Side-chain swaps in a minibinder against a Desulfovibrio cation transporter

The target is a cation transporter from Desulfovibrio, or possibly one domain of it.

Target sequence: MNTLHLLRYVRSFVDGRVRIRHPALRNGSVAALAETRLKAIAGVNAVECNPISGSVLILYDSKAIPKERLFAIGEAWAVYLDKVRGGKPADVPEF

Starting binder sequence: SPAEEIRKFGDFMALVTEEYLESLRKMRKNGASEREQRELFLTVRRFRLRALRNTIRQVFLGETNPDDD

All structures and outcomes here are computed predictions, and none has been tested by experiment.

Step 1. Problem: The starting binder is the first working design. What do L40T and T43E, both in its second helix, do to it? Solution: The modelled interaction gets weaker, and neither swap is kept. L40 lies against target L4, whereas T40 hydrogen-bonds to target N2. T43 touches target L7 and R8, but E43 keeps only R8. Lost nonpolar contact is a likely cause, though either swap could be responsible.

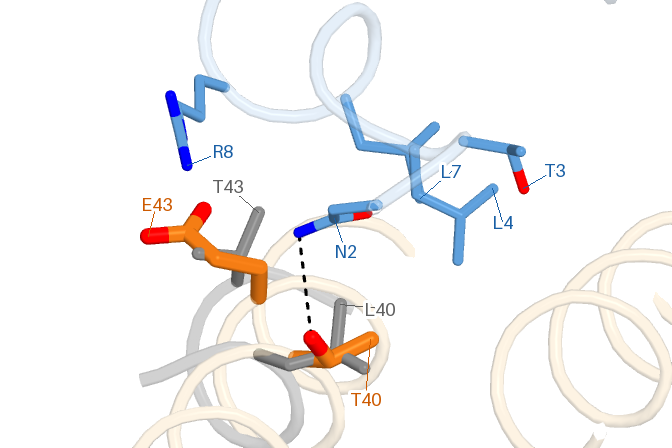
T43E and L40T near target N2, L4, L7 and R8, with old side chains gray, new ones orange and target residues blue. In every panel, a dashed line is a polar contact in that particular model; only those that persist from model to model count as bonds in the text.

Step 2. Problem: What follows from F47R in the binder's second helix? Solution: The modelled interaction becomes far weaker, so F47 stays. Its ring rests on target L7, V10 and F13, and the arginine variant cannot be placed reliably on the target. This hydrophobic patch probably offers nothing to compensate for burying a charge.

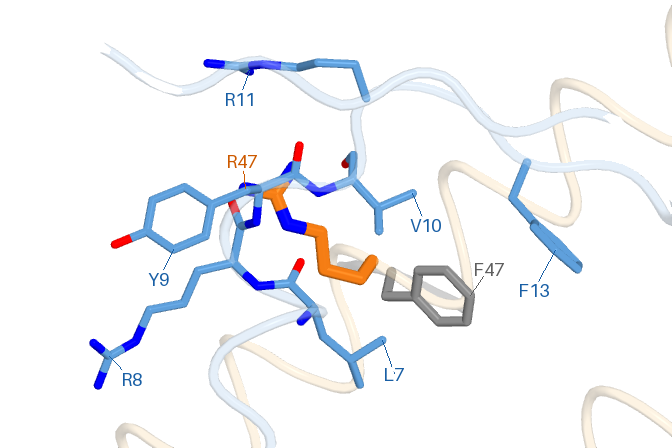
F47R laid onto the earlier design's pose, beside target L7, V10 and F13.

Step 3. Problem: How does the binder fare with T64I in its tail loop? Solution: The modelled interaction is about the same, and the swap is not carried forward. T64 only grazes target R17, and I64 finds no lasting partner, so the added hydrophobic surface apparently goes unused.

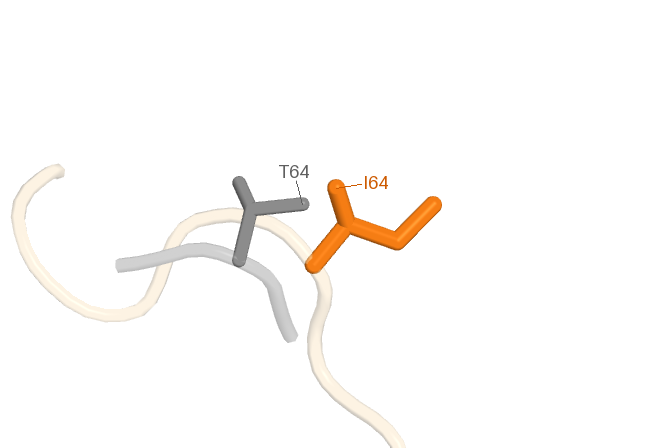
T64I, with no target residue near enough to be drawn.

Step 4. Problem: The binder's first helix takes V16Q and K26Y. What happens? Solution: The pair greatly weakens the modelled interaction and is dropped. V16 sits against target F71, while K26 has no regular contact. The variant's position is too uncertain to interpret. A polar amide may suit the aromatic F71 poorly, but an effect of the tyrosine cannot be excluded.

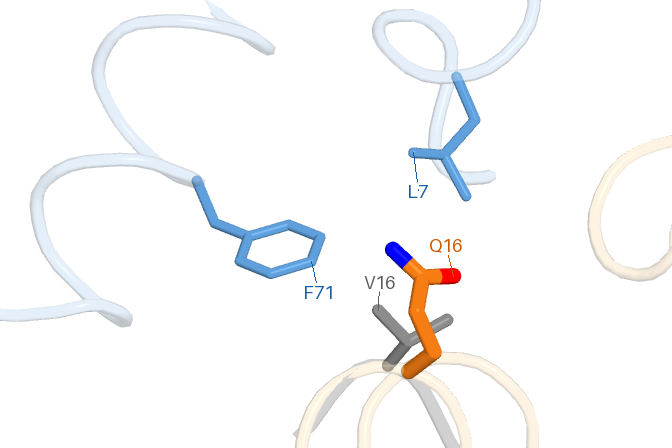
V16Q laid onto the earlier design's pose, near target L7 and F71.

Step 5. Problem: What does K26L alone do in the binder's first helix? Solution: It leaves the modelled interaction essentially unchanged, and K26 stays. Neither side chain engages the target steadily. Elsewhere, binder S23 gains a hydrogen bond to target T3, binder D67 bonds with target S12 and R17, and binder D69 loses its packing against target R19, with no net benefit.

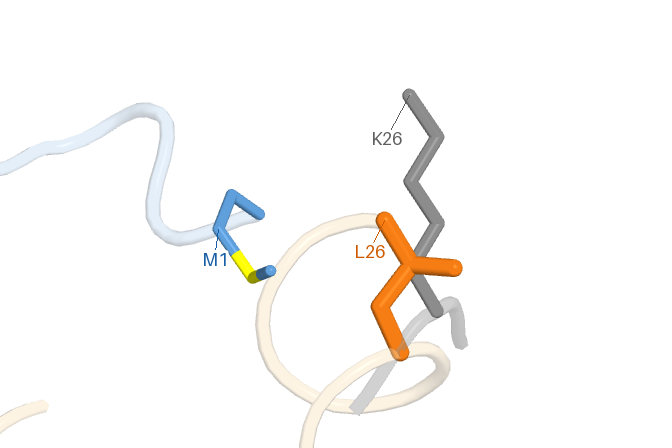
K26L near target M1.

Step 6. Problem: How do the neighbouring swaps R46H and F47M affect the binder? Solution: A much weaker modelled interaction results, and both are discarded. In the working design, R46 hydrogen-bonds to the backbone of target R8, and F47 covers target L7, V10 and F13. The variant has no dependable placement. Histidine has less reach than arginine and methionine lacks a flat ring, so either could matter.

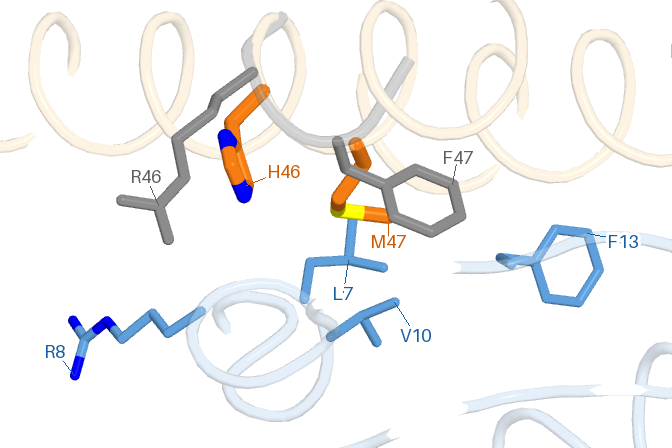
F47M and R46H laid onto the earlier design's pose, with target L7, R8, V10 and F13.

Step 7. Problem: What comes of R46L in the binder's second helix with D69H at its tail end? Solution: The modelled interaction weakens, so neither is adopted. L46 gives up the hydrogen bond to the backbone of target R8. H69 loses the aspartate's salt bridges to target R19 and R21 and its hydrogen bonds to target S53 and S55. New contacts, including a salt bridge from binder D67 to target R17, seem insufficient to make up for this.

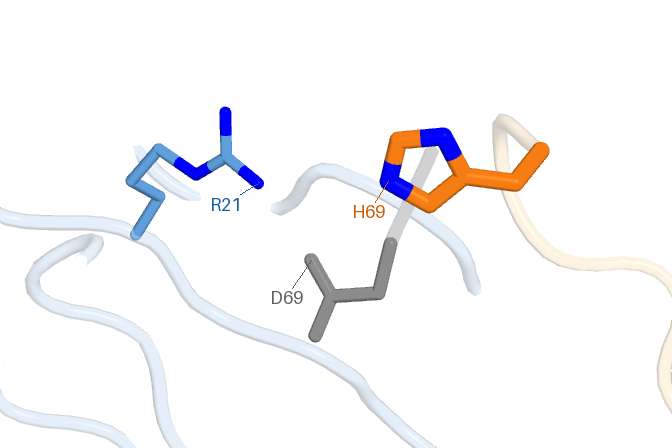
D69H near target R21, with the old binder laid onto the new pose.

Step 8. Problem: Suppose the binder takes F47I and D69Q. What is the result? Solution: The modelled interaction gets far weaker, and the pair is set aside. The new contacts cannot be predicted with confidence. Branched isoleucine may fit target L7, V10 and F13 less well than a ring, and neutral glutamine cannot form salt bridges with target R19 and R21.

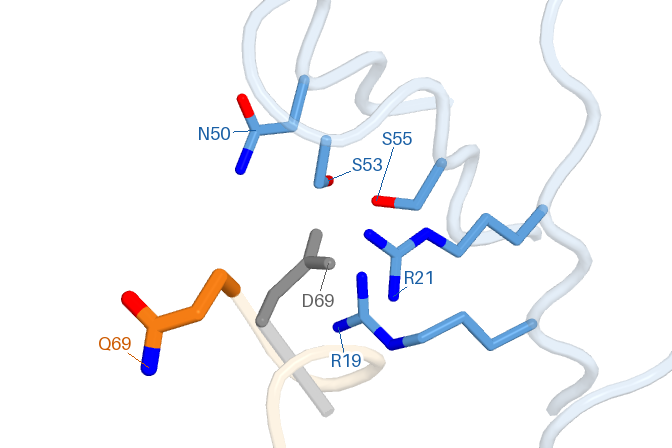
D69Q with target R19, R21, N50, S53 and S55.

Step 9. Problem: What about T43Q in the binder's second helix with T64W in its tail? Solution: Together they make the modelled interaction much weaker, and both threonines stay. T43 fits against target L7 and R8, while T64 is peripheral. Both replacements are larger, so crowding is plausible, but there is no trustworthy arrangement of the variant to confirm it.

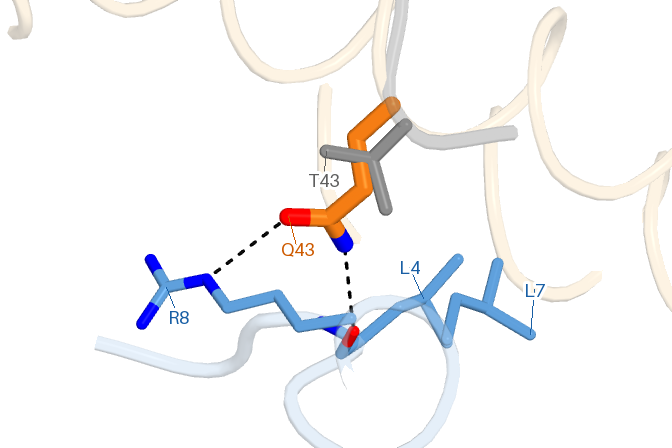
T43Q near target L4, L7 and R8.

Step 10. Problem: How does the binder respond to T43F alone? Solution: The modelled interaction weakens sharply, and the swap is rejected. The prediction no longer settles on how the chains meet. Since glutamate, glutamine and phenylalanine here all appear in poorer designs, the space beside target L7 and R8 probably favors a small residue.

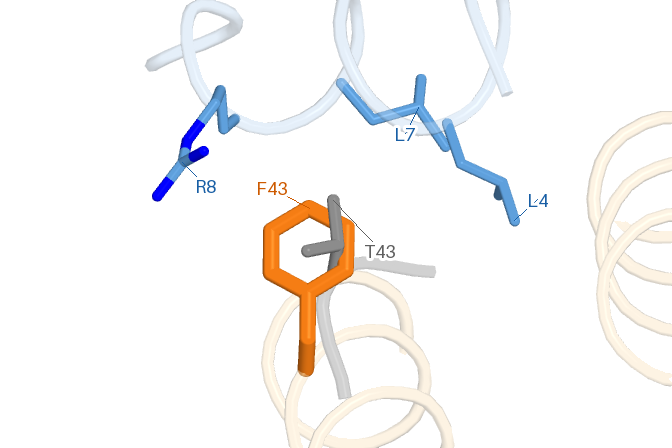
T43F near target L4, L7 and R8.

Step 11. Problem: What does N54D do, further along the binder's second helix? Solution: The modelled interaction gets stronger, and D54 joins the working design. It keeps the contact with target S12 and adds a hydrogen bond to the backbone of target F13. Binder R53 also gains one to the backbone of target R11. Aspartate is similar in size to asparagine but a better acceptor, which may help fasten the helix to this strand.

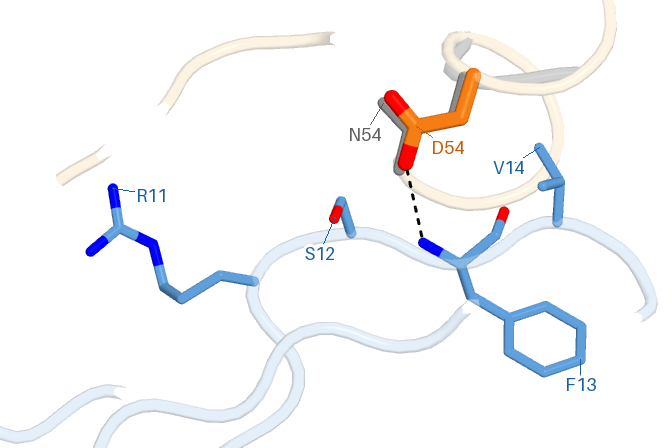
N54D beside target R11, S12, F13 and V14.

Step 12. Problem: What is the effect of D69Y at the binder's last position? Solution: This swap weakens the modelled interaction, so D69 remains. In the working design it forms a salt bridge with target R21, whereas Y69 merely brushes target R11. The loss of negative charge is a likely reason, consistent with the histidine and glutamine variants.

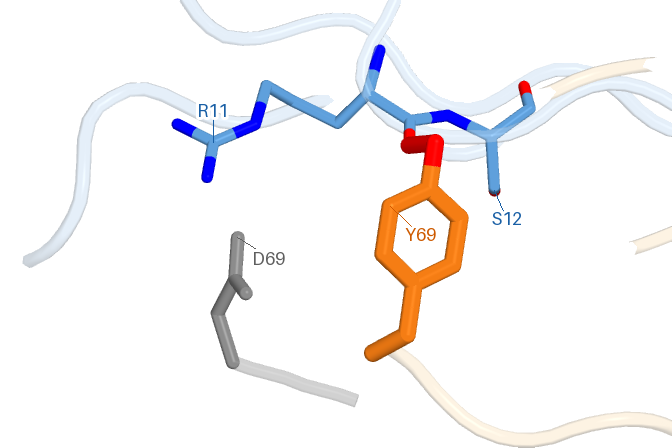
D69Y near target R11 and S12, with the old binder laid onto the new pose.

Step 13. Problem: The binder's first helix takes E5Q and L15Y. How does it fare? Solution: A stronger modelled interaction follows, and both swaps are kept. Y15 meets the same target residues as leucine, K67, E68 and F71, and a ring with a polar tip may suit that mixed surface. Q5 makes faint contact with target D15, and removing the glutamate could ease repulsion. The contacts do not show which swap matters more.

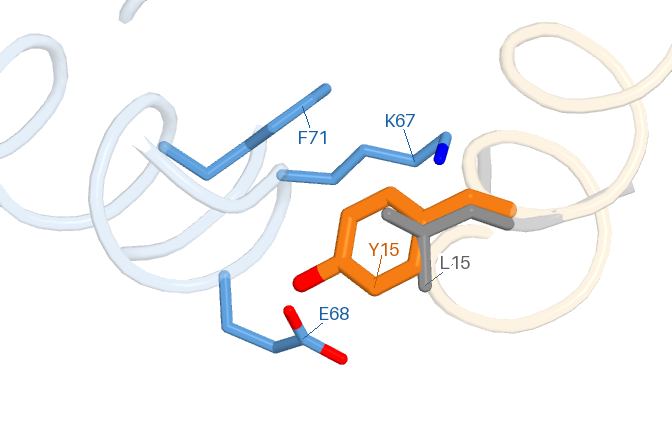
L15Y with target K67, E68 and F71.

Step 14. Problem: What happens with K8M and R50W, one in each binder helix? Solution: The modelled interaction gets weaker, and neither is retained. M8 still touches target D15 but loses the salt bridge. W50 lies against target V10 and R11 but lacks the arginine's hydrogen bond to the V10 backbone. The lost polar bonds or the tryptophan's bulk may outweigh the removal of a positive charge near target R11.

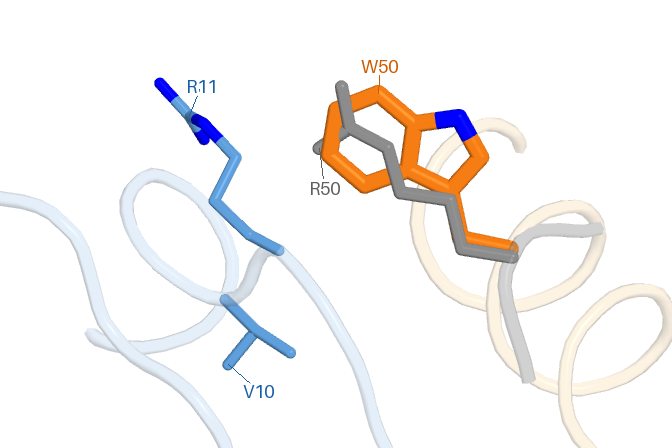
R50W beside target V10 and R11.

Step 15. Problem: What happens with R50I in the binder's second helix and D67P in its tail? Solution: The pair strengthens the modelled interaction and enters the working design. I50 nestles against target V10, R11 and S12, replacing a positive charge close to R11. Binder R46 gains hydrogen bonds to the backbone of target L7 and V10, though its own charge now approaches R11. P67 only skims target R19, where D67 had no steady partner, and binder D69 loses polar contacts. Compact packing at position 50 is a plausible explanation, but proline may contribute.

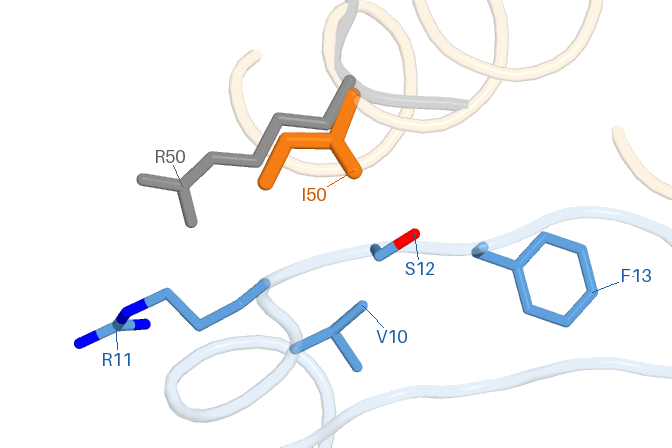
R50I beside target V10, R11, S12 and F13.

Step 16. Problem: How do F12E in the binder's first helix and E63D in its tail change things? Solution: The modelled interaction holds about level, and neither is kept. F12 contacts target F13, K67, L70 and F71. Of these, E12 retains only F13, and it sits near the like charge of target D15. Either residue at 63 just grazes target R17. Binder V16 and F47 pick up target F71, perhaps compensating, but the contacts do not fully explain the tolerance.

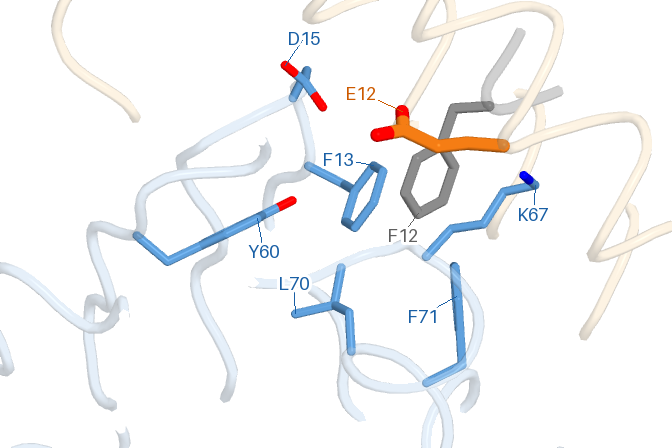
F12E among target F13, D15, K67, L70 and F71.

Step 17. Problem: What results from F12M together with D68P in the binder's tail? Solution: The modelled interaction grows stronger, and both swaps go forward. M12 keeps target F13, K67 and F71 but not L70, and binder V16 gains contact with F71. P68 gives up the aspartate's salt bridges to target R19 and R21 and its hydrogen bonds, while binder P66 and D69 settle against target L57 and R19, respectively. A flexible methionine, a stiffer tail or both may improve the fit.

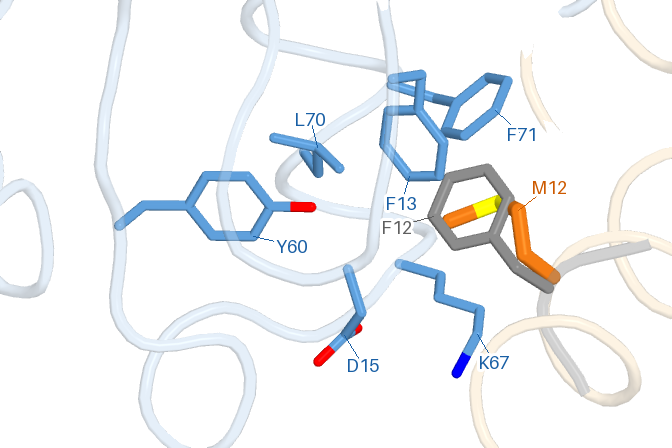
F12M among target F13, K67, L70 and F71.

Step 18. Problem: What do K8R and R46Q do in the binder's two helices? Solution: The modelled interaction hardly changes, so the working design stands. R8 keeps the lysine's contact with target D15, adding a salt bridge there and a hydrogen bond to target S62. Q46 loses the bonds to the backbone of target L7 and V10. Gain and loss may cancel, or both may be minor.

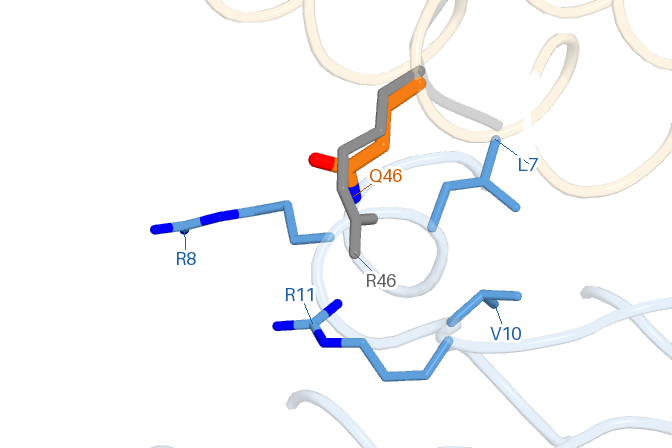
R46Q near target L7, R8, V10 and R11.

Step 19. Problem: How does the binder fare with E39A and R53Q in its second helix? Solution: There is little difference in the modelled interaction, and neither is adopted. Position 39 has no stable target contact before or after. Q53 loses the hydrogen bond to the backbone of target R11, which suggests that this bond is dispensable.

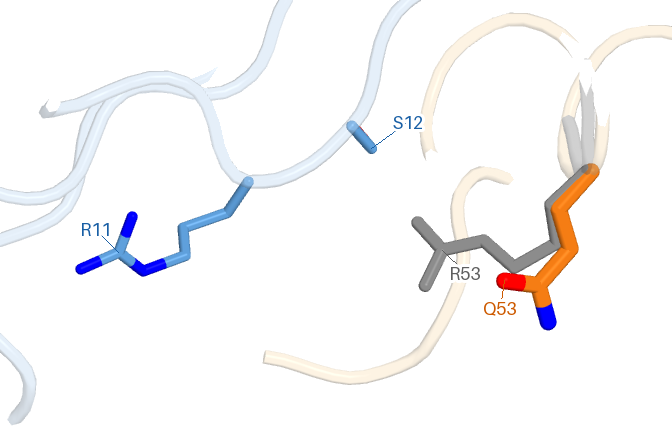
R53Q near target R11 and S12.

The best design overall comes from step 17 and carries E5Q, F12M, L15Y, R50I, N54D, D67P and D68P. Its modelled interaction is far stronger than the starting binder's, and its interface is predicted with confidence.

Final binder sequence: SPAEQIRKFGDMMAYVTEEYLESLRKMRKNGASEREQRELFLTVRRFRLIALRDTIRQVFLGETNPPPD

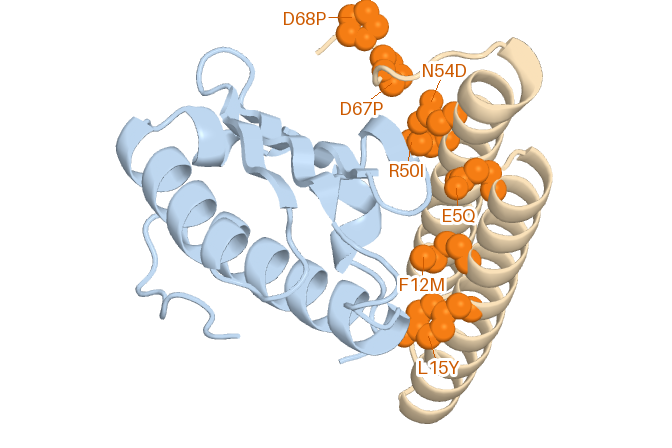
The whole final complex, with the target pale blue, the binder pale orange and side chains that differ from the start as orange spheres.

Against this target, the predictions favor a second helix with phenylalanine at binder position 47, covering target L7, V10 and F13, and a small threonine at 43 beside target L7 and R8. Aspartate at 54, bonding to the backbone of target F13, is the one gain traced to a single swap. Paired swaps suggest leucine at 40 and a compact hydrophobic residue at 50.

On the first helix, the predictions favor M12, Y15 and V16 around target F71, although position 12 is tolerant, and a positive residue at 8 near target D15. The favored tail has prolines at 67 and 68 and ends in aspartate, which meets target R19, N50, S53 and S55.

The predictions argue against replacing binder F47, enlarging T43 or removing the charge of D69, and less directly against glutamine at 16 or tryptophan at 50. They offer little reward for adding hydrophobic side chains at binder positions 26 and 64, where these find no steady partner on the target.